Substitutions in a nanobody against a Lachnospiraceae thioesterase II family protein

Target, the thioesterase II family protein: MIKIIMFPYAGSMGYAYQKMISYFDKSKFTVHMIDLNGRGEHVDYDSYDTWDELISDVYAQVDEIINQNDDGYVLFGHSMGAKIVYDVYIKIKQKQNKSPMYVIFSGCKVHDTKNEYYKLIQKPQKDFEEEYINLGGIPEEVLADIDFKNYVFEIIKEDLRLLSQYKPKSKKITENVIILNGTNDDRSSISDWKHLCSKIFYRIYPGNHFFIFQHPDKVVNDICNIIEN

Starting nanobody, numbered sequentially along the chain: QVQLVESGGGLVQAGGSLRLSCAASESIRNFFTMGWFRQAPGPEREFVATILIGLKFAYYRNSVKGRFTISRDNAKNTVYLQMNNMKPEDTAVYYCAAGNGLFGRSEDDMDYWGQGTQVTVSS

Co-folded model of the target and the binder:
């Protein structure tokens, strides 16, 4: 069995990646969802003060998962989740844990625009919400209930506050890397990724920032084909 | 084999309060939603309140907003409905429900049901 460890994007809830998860062959893969404090298995835990505190907690969850047995594992993150993946990878190498088979960056740039997340959450609430909704990651059921929408957007703001503390790093990834992007999303060139990654598999899909929910079957199939071959 | 056991029903005067409890036979973390529905004399069971177990968010029927509060105690595998400022129209059999529907506002979202507990509000 190969472990697929999935890291949440900003504002994700207990159903994060559900559209993708059903396409993984359960006879070959075991999916492990990471829960941030305030959600899922960690719903009753206090929020993080800092990005570093978030990474320490997430690393502890990953460490427990990867030490359950000798099965290989893959790290997967979309958007904020991809930034979490990279910082967790650094901790895995620092702690000399067994290495992942693949590291997967979805919907992520190598270098973010300076202060972009901070600037986004400083906008008037209506402008911030409209801009974020246009990314395509918020289910219609959330938007249909004003109280639930307001609740979800407070989660998004908190996640983006933490992400605004993320600092770029230059540690090279020597393991296999899969990079997934949408055609209508801002992305880094392959040459930019080569400064960070030794072995790259690159896939692009028609769609916006949340192309993973527009083509979940194709995305999962491509991931599995790369891992199995 | 999931069992939900309601308690705390009974008779209360208008303006009074009751607290319903629903004890689950297993960890409530196993469900996406838990909540309360009620059936008054008449044809239909109606949604009252549900809590999203993996979140700190709850839905309420509009007629009970501000009067009723749903809560959970994970250690006791129990969900509560605190009912304040009760009115005669709150008289019904109250059912606890649990399920794997993501939003939990419809009977169709619920997989498991309790036996029900009678709540009667006298004028």
């Amino acid at each position: 069995m190969i472990k697929i460890i999935m890291f949440p994007y900003a504002g994700s809830m207990g159903y994060a990646y559900q559209k993708m998860i059903s396409y993984f062959d359960k006879s070959k893969f075991t999916v492990h969802m990471i829960d941030l404090n305030g959600r899922g298995e960690h719903v009753d835990y206090d929020s993080y003060d800092t990005w570093d505190e978030l990474i320490s907690d997430v690393y502890a969850q990953v460490d427990e998962i990867i030490n359950q047995n000798d099965d290989g594992y893959v790290l997967f993150g979309h958007s904020m989740g991809a930034k979490i993946v990279y910082d967790v990878y650094i901790k895995i190498k620092q702690k000399q844990n067994k290495s992942p088979m693949y590291v997967i960056f979805s919907g992520c740039k190598v270098h973010d625009t300076k202060n972009e997340y901070y600037k986004l959450i400083q906008k008037p609430q209506k402008d911030f919400e409209e801009e974020y909704i246009n990314l395509g990651g918020i289910p219609e059921e959330v938007l249909a209930d004003i109280d639930f929408k307001n609740y979800v957007f407070e989660i998004i703001k908190e996640d983006l506050r933490l992400l605004s503390q993320y600092k770029p790093k230059s540690k090279k990834i020597t393991e296999n890397v899969i990079i997934l992007n949408g055609t209508n999303d801002d992305r880094s060139s392959i040459s930019d990724w080569k400064h960070l990654c030794s072995k790259i598999f690159y896939r692009i899909y028609p769609g916006n920032h949340f192309f993973i929910f527009q083509h979940p079957d194709k995305v999962v199939n491509d991931i599995c084909n790369i891992i199995e071959n | 084999q999931v069992q939900l056991v309601e308690s705390g029903g009974g008779l209360v005067q208008a303006g009074g309060s009751l607290r319903l409890s629903c004890a689950a036979s297993e960890s409530i973390r196993n469900f996406f939603t838990m909540g309360w529905f009620r059936q008054a004399p008449g044809p239909e069971r109606e949604f009252v309140a549900t809590i999203l177990i993996g979140l700190k968010f709850a839905y309420y029927r509009n007629s009970v907003k501000g009067r009723f509060t749903i809560s959970r105690d994970n250690a006791k595998n129990t969900v509560y409905l605190q009912m304040n400022n009760m009115k005669p129209e709150d008289t019904a059999v109250y059912y606890c429900a649990a399920g794997n529907g993501l939003f939990g506002r419809s009977e169709d979202d619920m997989d498991y049901w309790g036996q029900g507990t009678q709540v009667t509000v006298s004028s």

All structures are predictions, and every verdict on binding is computed from their interfaces rather than measured.

Mutant 1. The starting nanobody, our first reference, receives p.Leu55Lys, p.Lys56Arg and p.Phe57Tyr in CDR2. Leu55 rests against target Met13, Phe148 and Tyr151; Lys56 meets target Val43 and hydrogen-bonds through its backbone to Tyr151; Phe57 contacts target Asp147, Phe148 and Tyr151. The mutant ranks far worse and cannot be placed reliably on the target. Burying a charge at 55 is a plausible cause, though the three effects cannot be separated.

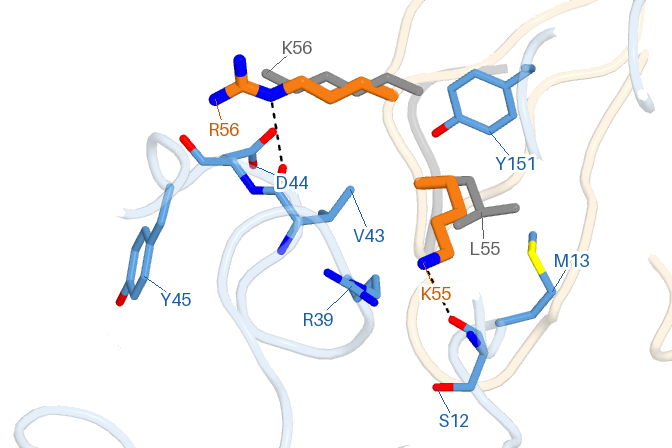
The p.Leu55Lys and p.Lys56Arg sites near target Met13, Val43 and Tyr151, with old side chains gray, new ones orange and target residues blue. Each close-up shows one of several predicted models, with close polar atoms joined by dashes; some don't hold up in repeat predictions, and the text doesn't count them.

Mutant 2. In CDR1, p.Arg29Ser replaces an arginine that forms a salt bridge with target Glu41. This ranks better and becomes the reference. Ser29 keeps no stable contact, so the contacts do not explain the gain; perhaps the bridge does not repay immobilizing a long side chain.

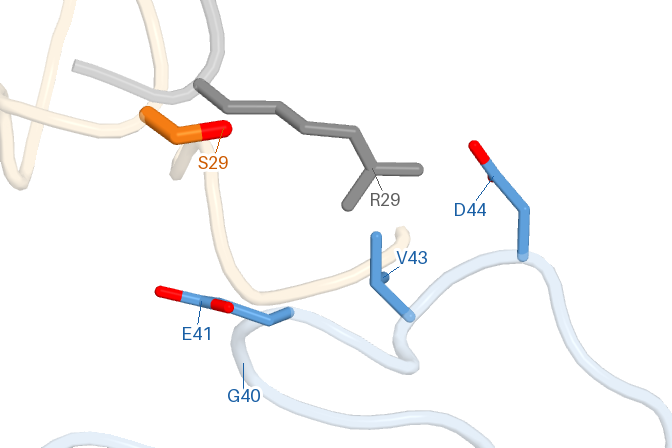
The p.Arg29Ser site with target Glu41, Val43 and Asp44.

Mutant 3. CDR2 takes p.Leu52Phe and CDR3 takes p.Phe103Gly. Leu52 touches target Phe148, while Phe103 lies against target Glu141, Val142 and Phe148. The pair ranks better, and both are carried forward. Phe52 retains its partner and Gly103 has none, but the binder's Leu102 gains target Met13, Pro139 and Glu141. Removing the ring may let CDR3 settle differently, although neither substitution is tested alone.

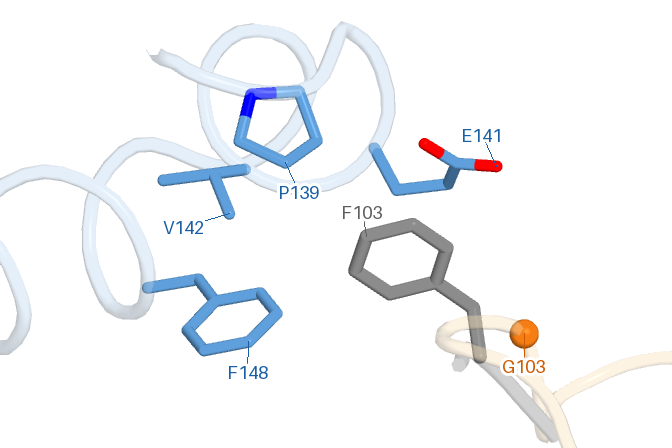
The p.Phe103Gly site with target Pro139, Glu141, Val142 and Phe148.

Mutant 4. The CDR1 substitution p.Phe32Thr removes a ring that leans on target Tyr15. The ranking is about the same, so the reference stays. Thr32 still touches Tyr15 and adds a backbone hydrogen bond to it, possibly offsetting the lost nonpolar surface.

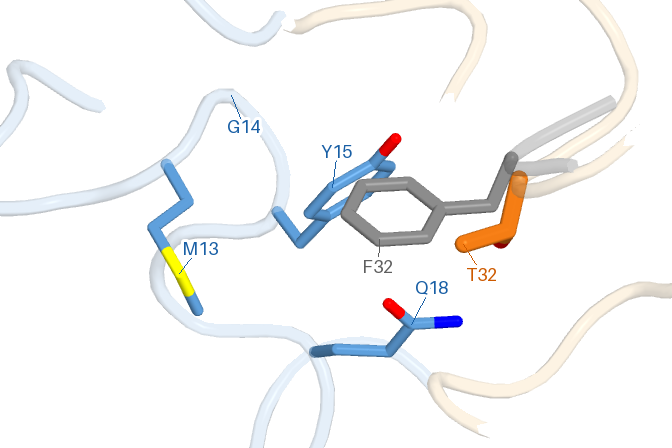
The p.Phe32Thr site with target Tyr15 and Gln18.

Mutant 5. Next door, p.Phe31Met alters a residue that only grazes target Tyr15. It ranks level with the reference and is not kept. Met31 has no lasting contact, suggesting that the ring contributes little.

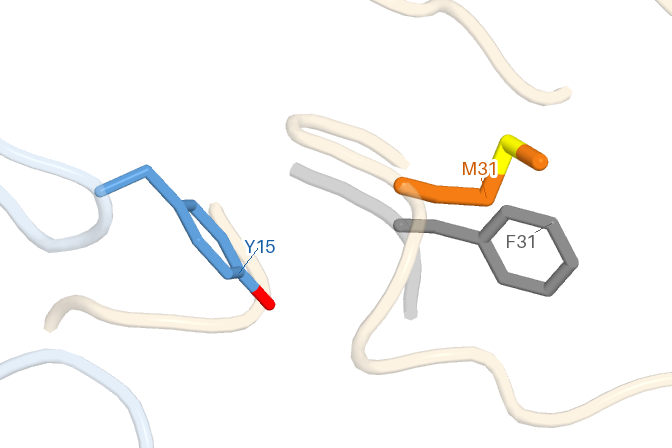
The p.Phe31Met site beside target Tyr15.

Mutant 6. With p.Phe57Val, CDR2 gives up the ring lying against target Asp147, Phe148 and Tyr151. The result ranks far worse. Val57 reaches both aromatic residues but loses Asp147. A short, branched side chain probably cannot cover this helical surface as a broad ring does.

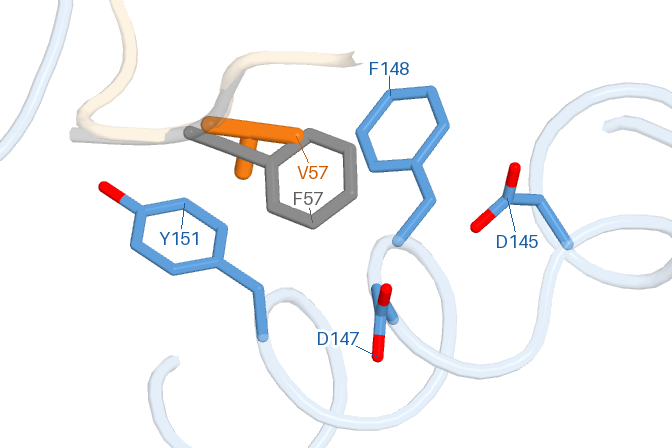
The p.Phe57Val site with target Asp147, Phe148 and Tyr151.

Mutant 7. Here p.Leu55Met joins p.Arg105Lys and p.Met110Tyr, both in CDR3. Leu55 sits among target Met13, Phe148 and Tyr151, Arg105 pairs with target Asp145, and Met110 has no regular partner. The ranking hardly moves, and the reference stands. Met55 adds target Tyr15, Lys105 preserves the salt bridge, Tyr110 stays uninvolved, and the binder's Leu102 loses target Met13. Conserving the chemistry at 55 and 105 likely explains the tolerance.

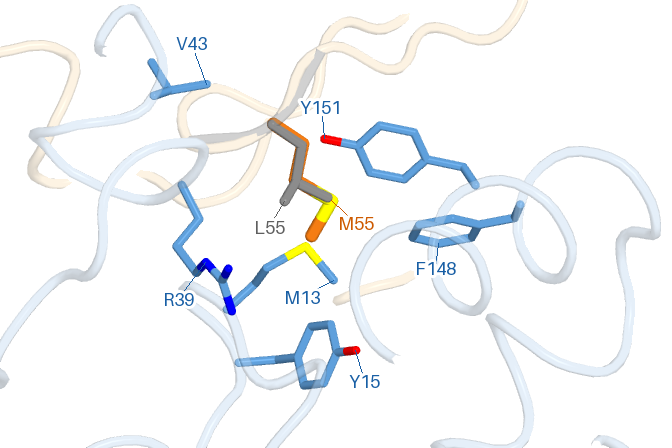
The p.Leu55Met site with target Met13, Tyr15, Phe148 and Tyr151.

Mutant 8. This mutant combines p.Phe32Met, at the contact with target Tyr15, and p.Lys56Val, at the contacts with target Val43 and Tyr151. It ranks worse. Met32 still meets Tyr15, while Val56 keeps the backbone bond to Tyr151 but loses Val43. Since position 32 tolerates threonine, the shorter, uncharged residue at 56 is the likelier cause.

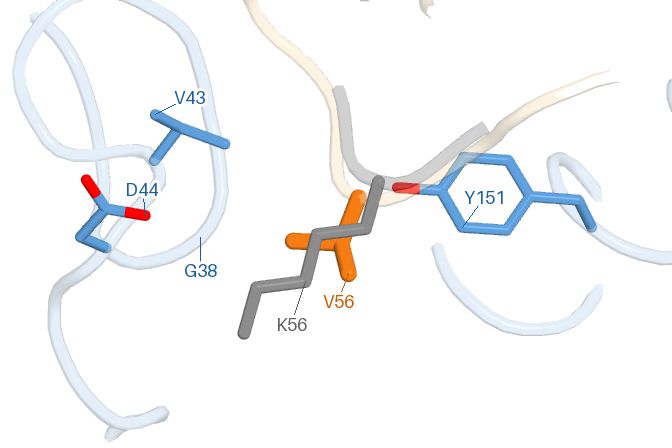
The p.Lys56Val site with target Val43, Asp44 and Tyr151.

Mutant 9. Now p.Leu55Met, facing target Met13, Phe148 and Tyr151, is paired with p.Glu107Ser at a CDR3 position with no consistent contact. The mutant ranks on a par with the reference, which remains. Ser107 finds no partner. Again Met55 gains target Tyr15 as the binder's Leu102 loses target Met13, so these changes may cancel.

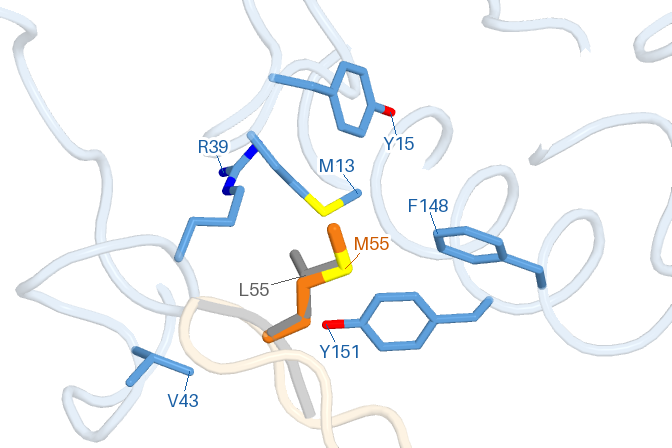
The p.Leu55Met site among target Met13, Tyr15, Phe148 and Tyr151.

Mutant 10. Alone, p.Lys56Asp reverses the charge of the residue touching target Val43 and bonding to Tyr151. The ranking is worse. The backbone bond survives, but Asp56 loses Val43 and sits close to target Asp44, where like charges probably repel.

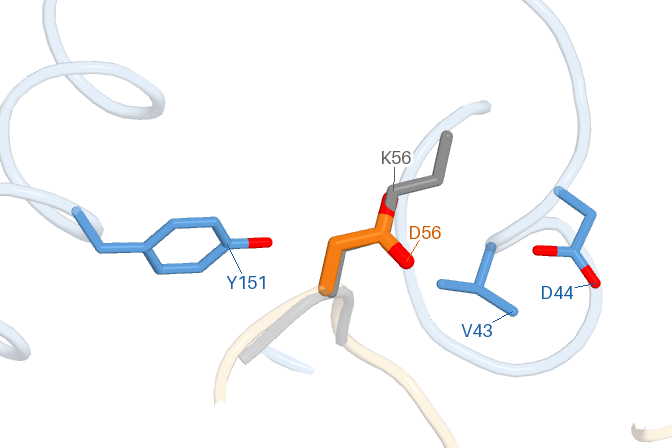
The p.Lys56Asp site with target Val43, Asp44 and Tyr151.

Mutant 11. The substitutions are p.Lys56Glu, beside target Val43 and Tyr151, and p.Leu102Ala, which shortens the CDR3 contact with target Met13, Pro139 and Glu141. Together they rank far worse. Glu56 keeps both partners but brings negative charge near target Asp44, and Ala102 merely brushes target Glu141 and Phe148. Repulsion and lost packing may add up.

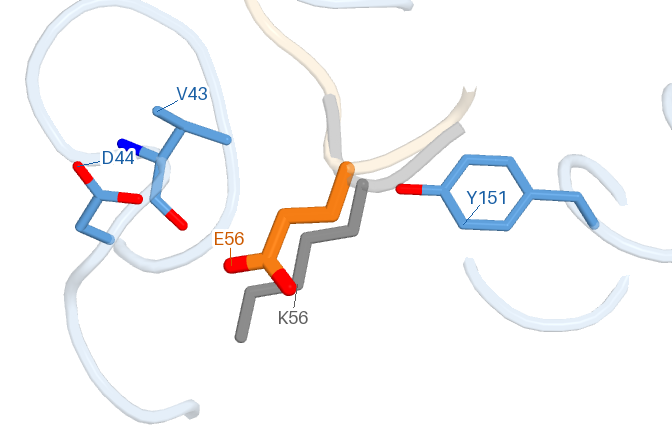
The p.Lys56Glu site with target Val43, Asp44 and Tyr151.

Mutant 12. A hydroxyl is added by p.Phe31Tyr to the ring that skims target Tyr15. The ranking is essentially unchanged, as is the reference. Tyr31, like methionine before it, holds no contact, which fits a position outside the main interface.

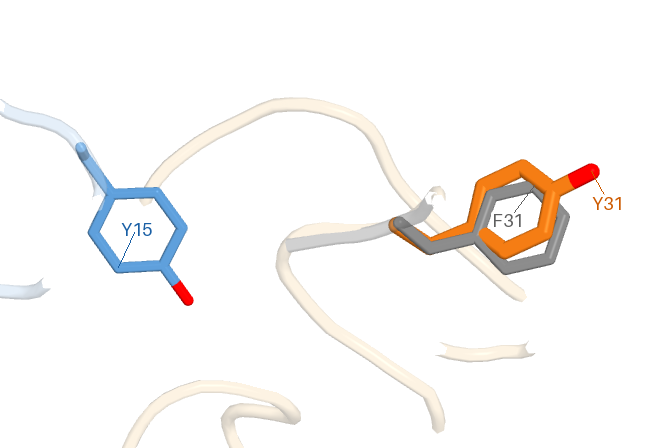
The p.Phe31Tyr site beside target Tyr15.

Mutant 13. A bulky indole enters through p.Leu55Trp, where leucine contacts target Met13, Phe148 and Tyr151. This mutant ranks worse. Trp55 keeps those partners and adds target Arg39, Val152 and Ile155, while the binder's Leu102 loses target Met13. That loss also accompanies the tolerated methionine, so crowding is the likelier explanation: more contacts need not mean a better fit.

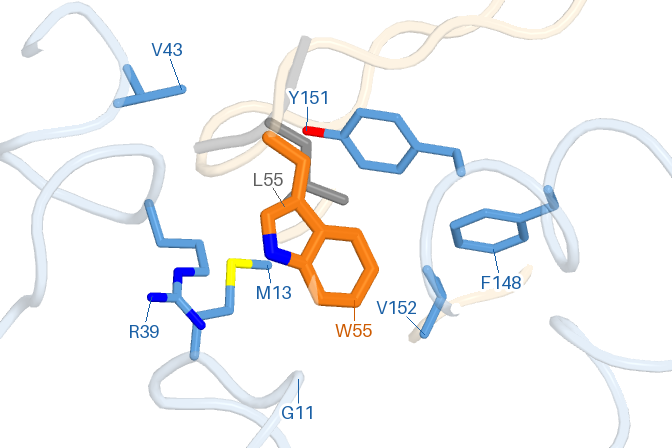
The p.Leu55Trp site with target Met13, Arg39, Phe148, Tyr151 and Val152.

Mutant 14. Each CDR changes, through p.Phe32Leu, p.Lys56Leu and p.Asn100Glu. Phe32 touches target Tyr15, Lys56 meets target Val43 and Tyr151, and Asn100 has no settled contact. The combination ranks worse. Leu32 and Leu56 retain their partners, Leu56 also packs against Tyr151, Glu100 stays free, and the binder's Leu102 loses target Met13. The contacts offer no clear cause, though losing positive charge near target Asp44 would fit the earlier mutants.

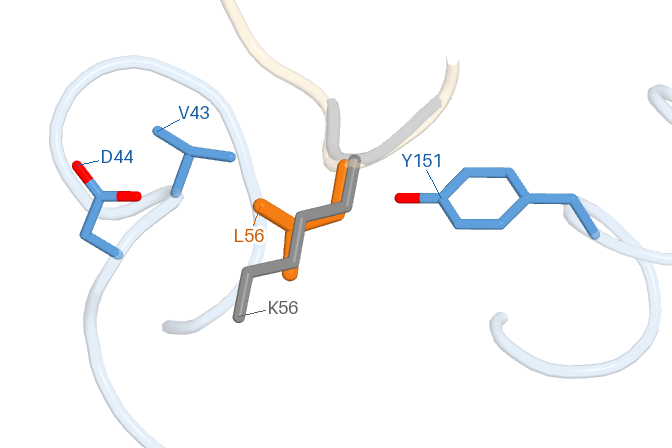
The p.Lys56Leu site with target Val43, Asp44 and Tyr151.

Mutant 15. The reversion p.Ser29Arg, where serine lightly touches target Glu41, accompanies p.Leu102Asp, where leucine contacts target Met13, Pro139 and Glu141. The pair ranks worse. Arg29 restores its salt bridge, and framework Lys65 pairs with target Asp147, but Asp102 only grazes Glu141. Both substitutions may cost something: arginine already trails serine at 29, and aspartate suits a partly nonpolar, partly acidic patch poorly.

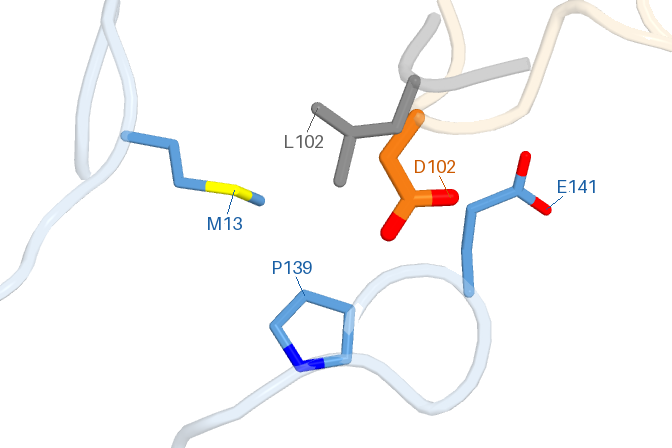
The p.Leu102Asp site with target Met13, Pro139 and Glu141.

Mutant 16. This one carries p.Phe32Tyr, p.Phe52Val and p.Gly54Ser. Phe32 lies against target Tyr15, Phe52 against target Phe148, and Gly54 makes a backbone-to-backbone hydrogen bond with target Gly40. It ranks better, and all three enter the reference. Ser54 keeps that bond, adds another to the backbone of target Met13, and touches Tyr15. Val52 retains Phe148, and Tyr32 just reaches target Gln18. Elsewhere, the binder's Lys65 pairs with target Asp147, its Leu102 trades target Met13 for Phe148, and its Arg72 loses a salt bridge to target Asp44. The new hydrogen bond may help, but no mutant isolates it.

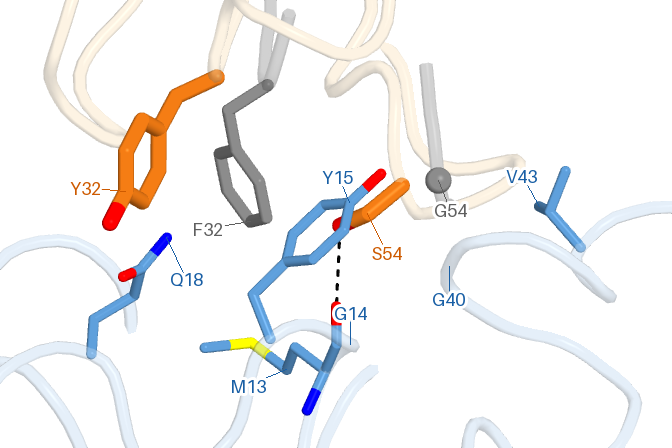
The p.Gly54Ser and p.Phe32Tyr sites with target Met13, Tyr15, Gln18 and Gly40.

Mutant 17. Here p.Lys56Phe replaces the lysine beside target Val43 and Tyr151, and p.Leu102Lys replaces the leucine against target Pro139, Glu141 and Phe148. The mutant ranks far worse, with no dependable predicted binding mode. Losing charge at 56 and introducing it into the packing site at 102 could each be responsible.

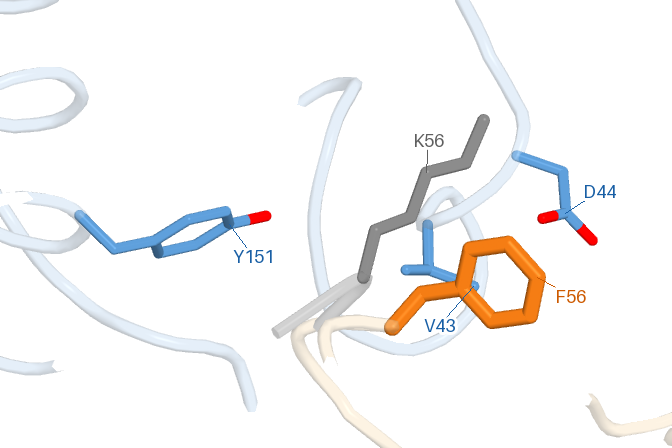
The p.Lys56Phe site near target Val43, Asp44 and Tyr151, with the mutant laid onto the earlier design's pose.

Mutant 16 is the best design overall. It ranks far better than the start, has a confidently predicted interface, and carries p.Arg29Ser, p.Phe32Tyr, p.Leu52Val, p.Gly54Ser and p.Phe103Gly.

Final nanobody: QVQLVESGGGLVQAGGSLRLSCAASESISNFYTMGWFRQAPGPEREFVATIVISLKFAYYRNSVKGRFTISRDNAKNTVYLQMNNMKPEDTAVYYCAAGNGLGGRSEDDMDYWGQGTQVTVSS

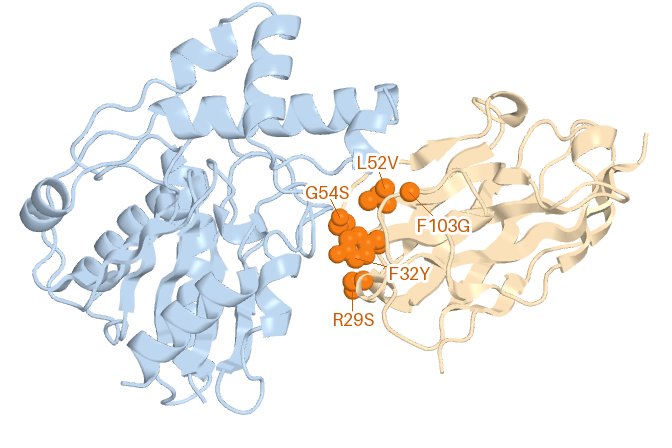
The final complex, with the target pale blue, the nanobody pale orange and side chains that differ from the start as orange spheres.

The predictions favor a binder that covers target Phe148 and Tyr151 with well-fitted nonpolar side chains. CDR2 does most of this, with phenylalanine at 57, leucine or methionine at 55, and a hydrophobic residue of flexible size at 52. In CDR3, Leu102 covers target Pro139, Glu141 and Phe148, with glycine beside it at 103. Around this core, the best model has Lys56 near target Val43 and Asp44, and Ser54 bonding to the target backbone. Its Tyr59, Lys65 and Arg105 meet the acidic target residues Asp145 and Asp147, though their separate contributions are untested.

Binder positions 31 and 32 appear permissive, and serine outranks arginine at 29. The predictions disfavor valine at 57, tryptophan at 55 and negative charge at 56. Every mutant that replaces Lys56 or Leu102 ranks worse, although most carry other substitutions too, so both residues are best retained.